An arginine on a loop of the target, met by both a tyrosine and a glutamate from the antibody, was the most distinctive residue of this site. The target was a bacterial A-adding tRNA nucleotidyltransferase, and the binder was an antibody Fv. All structures and effects on binding were computed rather than measured, and may be mistaken.

Target sequence: MLVRERMSSPVVTIPRDADYQGALALMQEKRLRRLPVVDRDRRLVGIVAERDLLLAATRYPRAGVDVGEFMATRLVTATPGMDLTGAARLMLEHRVGGLPVLDNGALVGIITESDIFRRFVETQDGA

Starting design: VH: QVQLVQSGAEVKKPGASVKVSCKAFGYTFTSYYIHWVRQAPGQGLEWVGWINPDSGSTNYAQKFQGRVTMTRDTSISTAYMELSRLRSDDTAVYYCAREHKSFWLFEIWGQGTMVTVSS VL: DIQMTQSPSSVSASVGDRVTIACRASESINSTLNWYQQRPGKAPQLLIYAASMLQSGVPSRFSGSGSGTDFTLTINSLQPEDFATYYCQQDQGTTWTFGGGTKLEIK

Predicted structure:
Amino acid sequence: MLVRERMSSPVVTIPRDADYQGALALMQEKRLRRLPVVDRDRRLVGIVAERDLLLAATRYPRAGVDVGEFMATRLVTATPGMDLTGAARLMLEHRVGGLPVLDNGALVGIITESDIFRRFVETQDGA
Amino acid sequence: QVQLVQSGAEVKKPGASVKVSCKAFGYTFTSYYIHWVRQAPGQGLEWVGWINPDSGSTNYAQKFQGRVTMTRDTSISTAYMELSRLRSDDTAVYYCAREHKSFWLFEIWGQGTMVTVSS
Amino acid sequence: DIQMTQSPSSVSASVGDRVTIACRASESINSTLNWYQQRPGKAPQLLIYAASMLQSGVPSRFSGSGSGTDFTLTINSLQPEDFATYYCQQDQGTTWTFGGGTKLEIK
């Protein structure tokens, strides 16, 4: 089972220069807990979790601080051809709940721990 | 109070250049990208390009590369679009538009500037 | 480049009607789809962004849906002031492409 078979695609992203309130609104509307962060060339520059933005809201309640101030920039990524077990090991090793998926530097999806759990449940049914 | 006010209508001959201005009011001019969009008579909307007023950096639609130049003067909160080597099919209303704070879309629009290119 | 196809090109409807306008992208644009209203002789105005997010001040009778390649704008209970042309627009990546527009005429 490969990452491309389970990843979310098309991927929802947020601009680096968006404020955290805009990112939270998008997460709430799309029911997402993580957003890959992109620059104007649509290149992946970070990832932001809902948790981090909620913490930002408690520390900066009146400031319009950009998503780029809170995003994780030490990115752990997957490839479409990576095995799901490999993606799961990266999530465990790096203590992250989701990996942006890159194909030759282009952001093509996101794979999350929920996607991994769904696959695990399916294999238990078939084992 | 937030608005964009554009320069008046222009009539030009083929081969000439035109420079349209877009003055910003009611907000911090350098905090938002300015886009230019045109609309030929009876036609739809066509994106021309953007300028970041803070840095002066630009990005143009491929169709306009080599003919369009976007500039700004931060001291008077004004963006400019210059289109050279005009042709009759450049006849259009040219709009400036301010980008949204959180998304790359057009929140505030100028009133438009009619540019007519005729022999 | 991403092509945006709008349908229908025009529609006539009565006050109170429900109207649906379709927009199709030539390739997936996720949810980076916006809707604008343009009244005759006026600049466009933003209605909906991110496919379904209603712009501040826009009446709740307007709604948007869709993702990927297929999107719709719906106007519930059409009002006389809704007579206008509607444009979809994608903002995926480095280009901004508009649909051809849908002219809404009130009977």
């Amino acid at each position: 089972m490969l990452v491309r078979e389970r990843m979310s695609s098309p991927v929802v992203t947020i601009p680096r220069d968006a404020d955290y309130q805009g990112a939270l609104a998008l997460m709430q509307e799309k029911r997402l807990r993580r957003l890959p962060v992109v620059d104007r060339d649509r290149r992946l520059v970070g990832i932001v979790a809902e948790r981090d933005l909620l913490l930002a809201a408690t520390r900066y309640p009146r400031a319009g601080v950009d998503v780029g101030e809170f995003m994780a920039t030490r990115l752990v990524t997957a490839t479409p051809g990576m095995d799901l077990t490999g993606a799961a090991r990266l999530m465990l090793e790096h203590r992250v709940g989701g990996l942006p998926v890159l194909d030759n530097g282009a952001l093509v999806g996101i794979i999350t721990e929920s996607d991994i759990f769904r696959r695990f449940v399916e294999t238990q049914d078939g084992a | 109070q937030v608005q964009l006010v554009q320069s008046g209508a222009e009539v030009k001959k083929p081969g000439a250049s035109v420079k349209v201005s877009c003055k910003a009011f009611g907000y911090t001019f350098t905090s938002y990208y300015i886009h230019w969009v045109r609309q030929a008579p009876g036609q739809g909307l066509e994106w021309v390009g953007w300028i970041n007023p803070d840095s002066g950096s630009t990005n143009y639609a491929q169709k306009f590369q080599g003919r369009v130049t976007m500039t700004r003067d931060t001291s008077i909160s004004t963006a400019y679009m210059e289109l050279s080597r005009l042709r009759s099919d450049d006849t259009a209303v040219y709009y400036c538009a301010r980008e949204h704070k959180s998304f790359w879309l057009f929140e505030i629009w100028g009133q438009g500037t009619m540019v007519t290119v005729s022999s | 480049d991403i092509q945006m196809t709008q349908s229908p090109s025009s529609v006539s409807a009565s006050v109170g009607d429900r109207v649906t306008i379709a927009c199709r992208a030539s390739e997936s644009i996720n949810s980076t789809l916006n809707w604008y209203q343009q009244r005759p002789g006026k600049a466009p105005q933003l209605l909906i962004y991110a496919a379904s997010m209603l712009q501040s001040g826009v009446p709740s009778r307007f709604s948007g849906s869709g993702s990927g390649t297929d999107f719709t704008l719906t106007i519930n209970s059409l009002q006389p002031e809704d007579f206008a042309t509607y444009y979809c627009q994608q903002d995926q990546g480095t280009t901004w492409t508009f649909g051809g527009g849908t002219k809404l005429e009130i009977k």

Residues were numbered sequentially along each chain, without an antibody numbering scheme. That arginine, target Arg40, formed a hydrogen bond with heavy-chain Tyr33 and a salt bridge with heavy-chain Glu99. The light chain met the same target loop at Asp41 and Arg42, and also reached target Pro10 and Val11 and the helix carrying Glu29 and Lys30.

Trial 1 made heavy-chain W104Y, and the modelled interface deteriorated sharply. In CDR-H3, Trp104 had lain against target Pro15, Val38, Asp39, Arg40 and Arg42. The tyrosine variant could not be placed reliably on the target. A single ring probably could not cover the surface spanned by the larger indole.

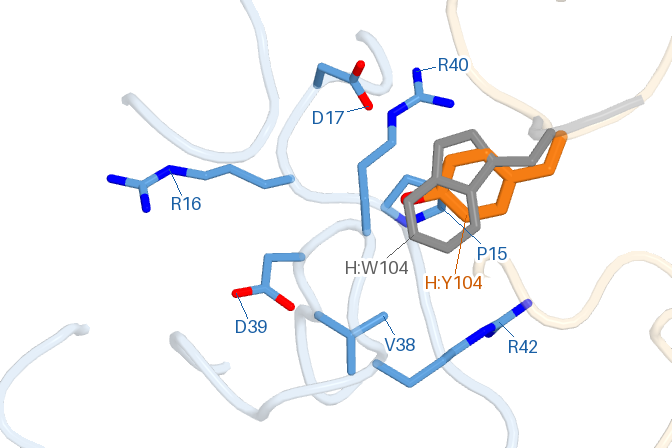
Heavy-chain W104Y is laid onto the earlier pose near target Pro15, Val38, Arg40 and Arg42, with the old side chain gray, the new one orange and target residues blue. In every panel, a dashed line is a polar contact in that particular model; a bond that most other predictions lack is treated as absent in the text.

With heavy-chain Y33I, trial 2 was far inferior to the start by the score. Tyr33, in CDR-H1, had both rested against target Arg40 and hydrogen-bonded to it. Isoleucine has neither a flat ring nor a hydroxyl, which may explain why no dependable pose emerged.

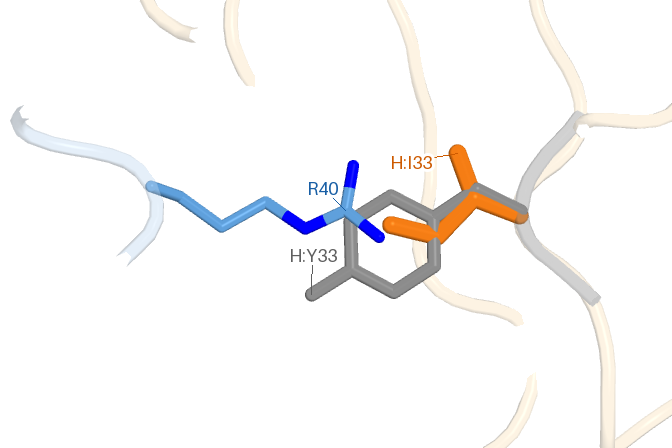
Heavy-chain Y33I is overlaid on the earlier pose beside target Arg40.

Trial 3 combined heavy-chain S102N + light-chain M53F, and the predicted effect was strongly negative. Ser102 in CDR-H3 had touched target Ala18 and hydrogen-bonded to Asp19, while Met53 in CDR-L2 had leaned on target Glu29. Both replacements added bulk, but the pose was uncertain and neither edit could be singled out.

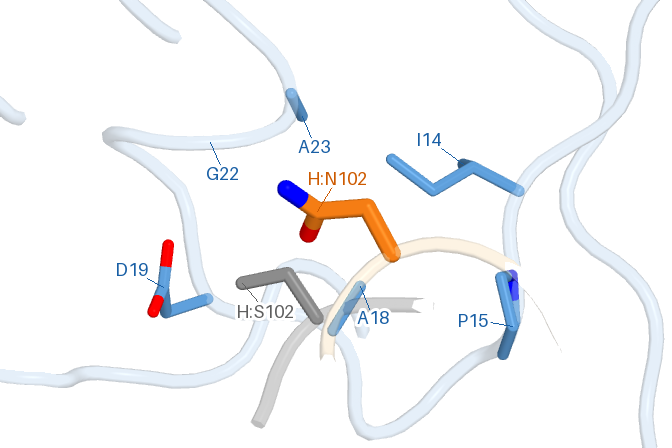
Heavy-chain S102N is shown near target Ala18, Asp19 and Gly22.

Light-chain S31R, in trial 4, caused the modelled interface to deteriorate greatly. Ser31 in CDR-L1 had formed a hydrogen bond with target Lys30. The variant had no trustworthy pose, plausibly because it put a long, positive side chain beside a lysine of like charge.

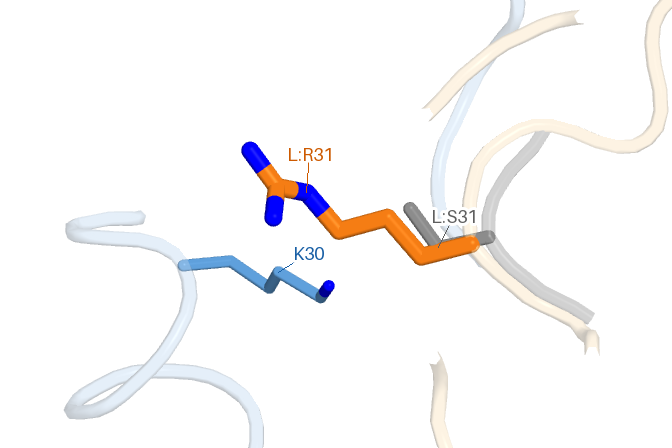
Light-chain S31R is laid onto the earlier pose next to target Lys30.

Trial 5 paired light-chain M53F + T94V and proved far inferior by the score. Met53 had contacted target Glu29, and Thr94 in CDR-L3 had contacted target Asp41. The edits set a rigid ring by one acid and removed a hydroxyl near the other. Without a reliable pose, either could have been responsible.

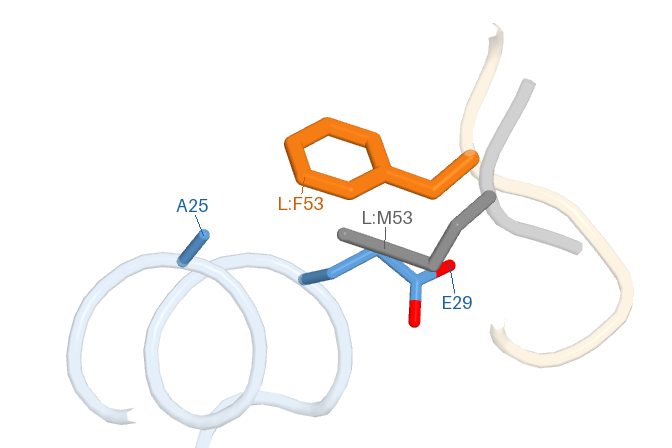
Light-chain M53F appears with target Ala25 and Glu29.

Trial 6 made light-chain W96Y, and the modelled interface improved greatly. Trp96 in CDR-L3 had held no consistent contact with the target, and tyrosine only grazed target Arg40 and Arg42, so direct contacts explained little of the gain. The smaller ring may have let the neighboring loops settle differently. In this model, light-chain Met53 reached target Ala25 and Leu26 as well as Glu29. The variant became the best design so far, and W96Y was carried forward.

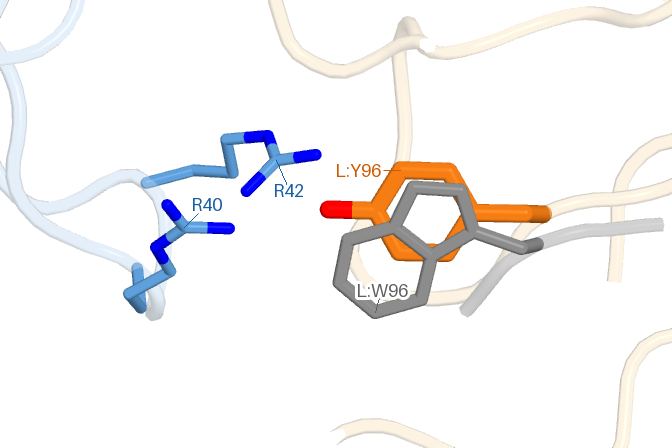
Light-chain W96Y is shown beside target Arg40 and Arg42.

For heavy-chain F103M + light-chain N30Y in trial 7, the predicted effect was strongly negative. Phe103 in CDR-H3 had made a nonpolar contact with target Leu26. Asn30 in CDR-L1 had sat against target Pro10 and Val12, with a hydrogen bond to the Pro10 backbone. The variant's placement was uncertain; losing a ring at one position or crowding one into the other could have been the cause.

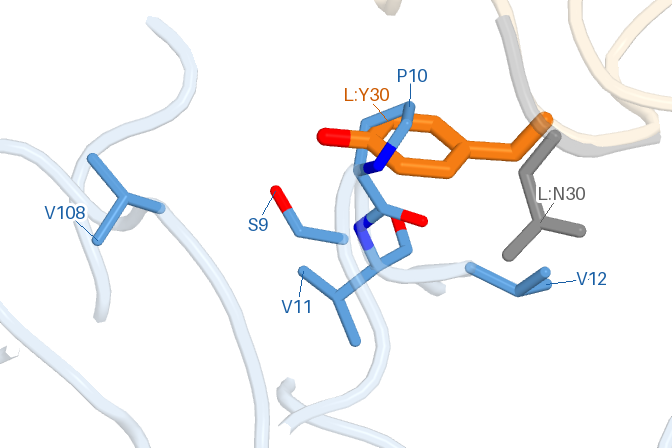
Light-chain N30Y is overlaid on the earlier pose near target Pro10, Val11 and Val12.

Trial 8, light-chain M53F + D91E, was far inferior by the score to the best design so far. Met53 had lain along target Ala25, Leu26 and Glu29, and Asp91 in CDR-L3 had hydrogen-bonded through its backbone to target Arg42. No convincing pose remained, although glutamate preserved the charge. M53F had now featured in three large losses, but always with a partner, so its own effect was unresolved.

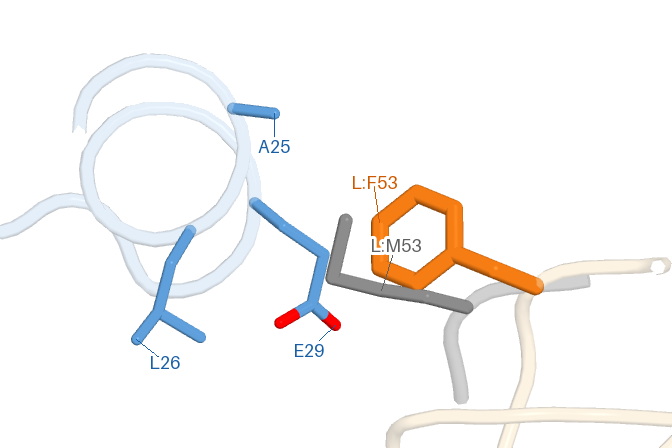
Light-chain M53F is drawn with target Ala25, Leu26 and Glu29.

Light-chain N30S + S31V made up trial 9, and the predicted effect was positive. Ser30 kept the contact with target Pro10 and the hydrogen bond to its backbone, but gave up Val12. Val31 took over target Val12 while still touching Lys30, as Ser31 had in the preceding best design. A small nonpolar group plausibly suited both a valine and the hydrocarbon stem of a lysine, though the edits were not tested separately. Both were carried forward.

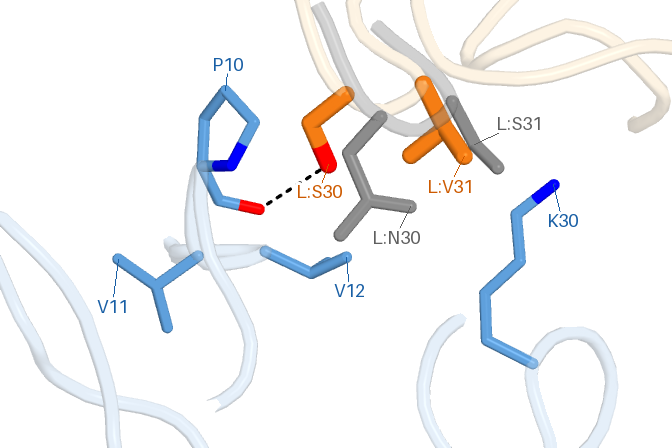
Light-chain N30S + S31V is shown with target Pro10, Val11, Val12 and Lys30.

In trial 10, heavy-chain S102D made the modelled interface deteriorate severely. Serine had fitted against target Ala18 and hydrogen-bonded to Asp19. Aspartate would bring a second negative charge to that spot, a likely reason the variant found no reliable pose.

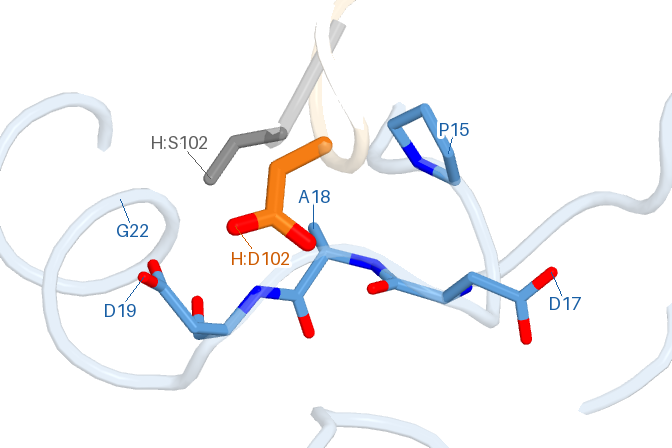
Heavy-chain S102D is laid onto the earlier pose near target Asp17, Ala18 and Asp19.

Trial 11 introduced light-chain A51E + Q92D, with a strongly negative predicted effect. Ala51 in CDR-L2 had only brushed target Lys30, and Gln92 in CDR-L3 had used its backbone to hydrogen-bond to target Arg42. Acids near these basic residues might have seemed complementary, yet the complex could not be modelled with confidence. The earlier contacts did not explain why.

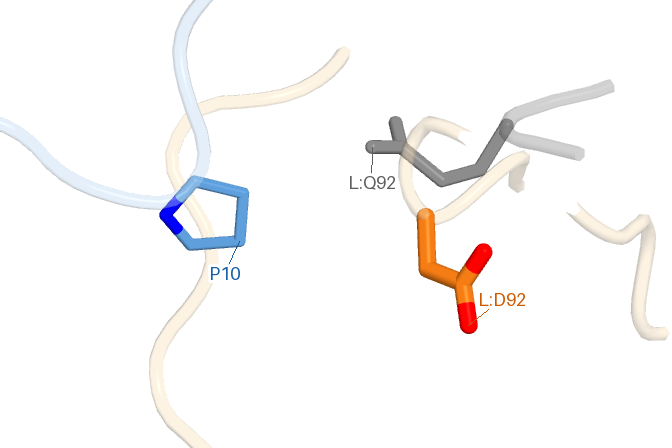
Light-chain Q92D appears with target Pro10.

Heavy-chain Y33W, in trial 12, was far inferior by the score. Tryptophan still lay against target Arg40 but lacked the tyrosine's hydrogen bond. Light-chain Gln92 and Gly93 lost their backbone bonds to target Arg42, and light-chain Ser28 left target Pro10. New hydrogen bonds, from heavy-chain Trp104 to target Asp17 and from light-chain Ser30 to the target Val11 backbone, did not compensate. Together with Y33I, this suggested that the position needed tyrosine's particular size and hydroxyl.

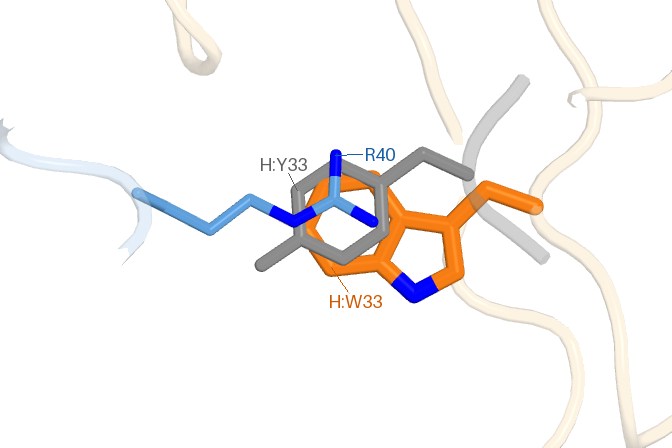
Heavy-chain Y33W is shown beside target Arg40.

Trial 13 joined heavy-chain S102N + light-chain M53E, and the modelled interface deteriorated sharply, leaving no dependable pose. Asparagine may have crowded target Ala18 and Asp19, where serine had fitted. Glutamate would have put a negative charge where methionine had met target Ala25, Leu26 and the acidic Glu29. The two possibilities could not be separated.

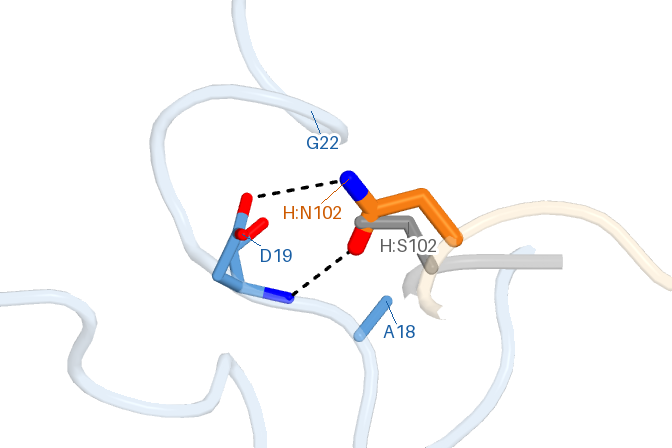
Heavy-chain S102N is drawn with target Ala18, Asp19 and Gly22.

With light-chain T32N + G93Y, trial 14 was superior by the score. Position 32 in CDR-L1 had no persistent target contact before or after, and Tyr93 in CDR-L3 kept glycine's backbone hydrogen bond to target Arg42. Elsewhere, light-chain Ser30 gained a hydrogen bond to the target Val11 backbone, while light-chain Ser28 lost touch with target Pro10. The edited residues' contacts did not account for the gain, which may have reflected a change in loop shape. Both edits entered the best design so far.

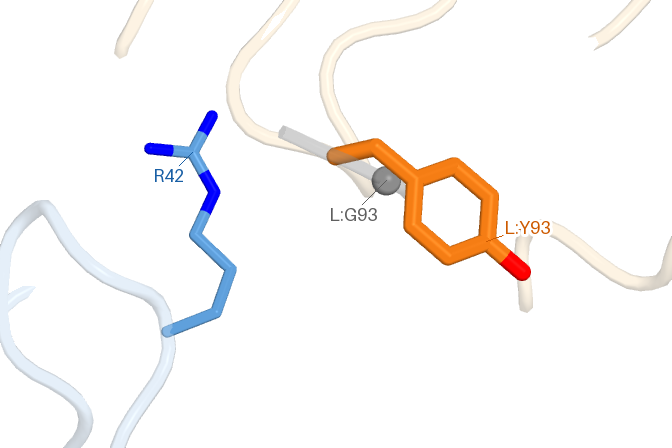
Light-chain G93Y is shown next to target Arg42.

Trial 15 tested heavy-chain S102K + light-chain T94H, and the predicted effect was strongly negative. Ser102 had touched target Ala18 and hydrogen-bonded to both the backbone and side chain of Asp19, while Thr94 had rested on target Asp41. Either larger side chain could have disturbed the fit, and the pose was too uncertain to tell which.

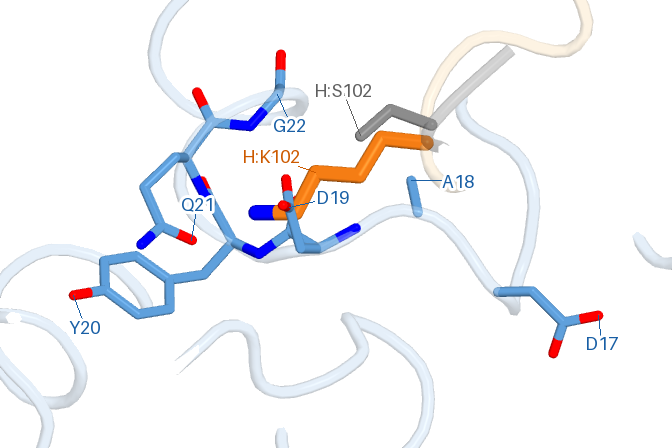
Heavy-chain S102K is overlaid on the earlier pose near target Asp17, Ala18 and Asp19.

Trial 16 took heavy-chain S102K alone, and the modelled interface deteriorated greatly. Lysine offered a charge opposite to that of target Asp19, but gave no reliable pose. Since both an acid and a base had fared poorly here, serine's small size and close hydrogen bonds probably mattered more than charge.

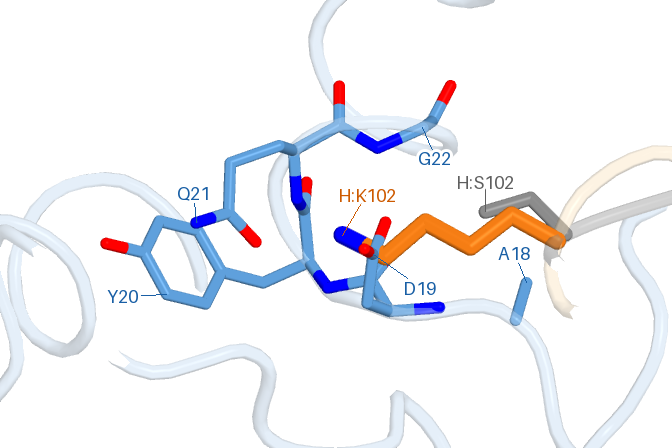
Heavy-chain S102K is laid onto the earlier pose beside target Ala18, Asp19 and Tyr20.

Light-chain T94H alone, in trial 17, was far inferior by the score. Histidine kept the contact with target Asp41 and added Arg42. Heavy-chain Lys101 gained a contact with target Asp17 and a salt bridge to Asp66, and heavy-chain Phe103 reached target Gly22. However, heavy-chain Tyr33 and Ser102 lost hydrogen bonds to target Arg40 and Asp19, respectively, and heavy-chain Trp104 left target Asp39. The ring seemed to have shifted the binder at the expense of more valuable contacts.

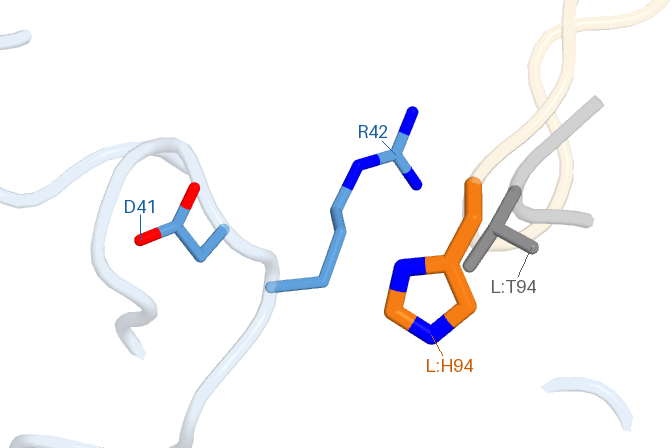
Light-chain T94H is shown near target Asp41 and Arg42, with the old binder laid onto the new pose.

The best design overall came from trial 14. It carried light-chain N30S + S31V + T32N + G93Y + W96Y with the heavy chain unchanged, was far superior to the start by the score, and had a confidently predicted interface.

Final design: VH: QVQLVQSGAEVKKPGASVKVSCKAFGYTFTSYYIHWVRQAPGQGLEWVGWINPDSGSTNYAQKFQGRVTMTRDTSISTAYMELSRLRSDDTAVYYCAREHKSFWLFEIWGQGTMVTVSS VL: DIQMTQSPSSVSASVGDRVTIACRASESISVNLNWYQQRPGKAPQLLIYAASMLQSGVPSRFSGSGSGTDFTLTINSLQPEDFATYYCQQDQYTTYTFGGGTKLEIK

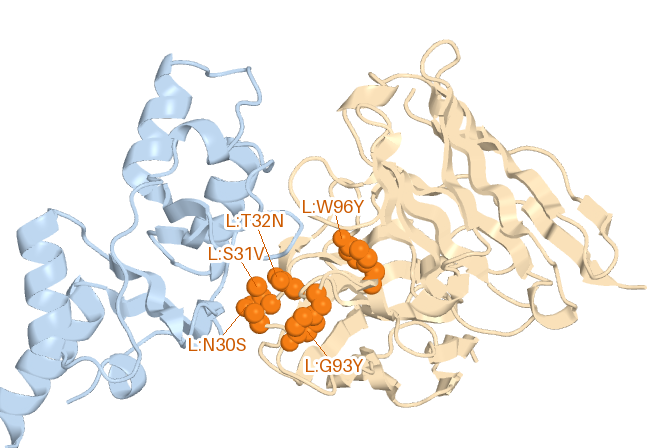
The whole final complex is shown with the target pale blue, the binder pale orange and the side chains that differ from the start as orange spheres.

The predictions favored a binder that enclosed the target's two loop arginines. Target Arg40 was held by heavy-chain Tyr33, Trp50 and Glu99, while the broad ring of heavy-chain Trp104 spanned both arginines and target Pro15. Target Arg42 took hydrogen bonds from the backbone of light-chain residues 91 to 93 and from light-chain Tyr96, where tyrosine was strongly preferred to tryptophan. Target Asp19 was suited by a small hydroxyl side chain at heavy-chain 102, with heavy-chain Lys101 supplying the salt bridge.

On less direct evidence, from paired edits, the predictions also favored compact residues at light-chain 30 and 31, and keeping the nonpolar heavy-chain Phe103 and light-chain Met53 against target Leu26. They disfavored replacing heavy-chain Tyr33, shrinking heavy-chain Trp104, adding bulk or charge at heavy-chain 102, placing arginine beside target Lys30, and putting histidine at light-chain 94.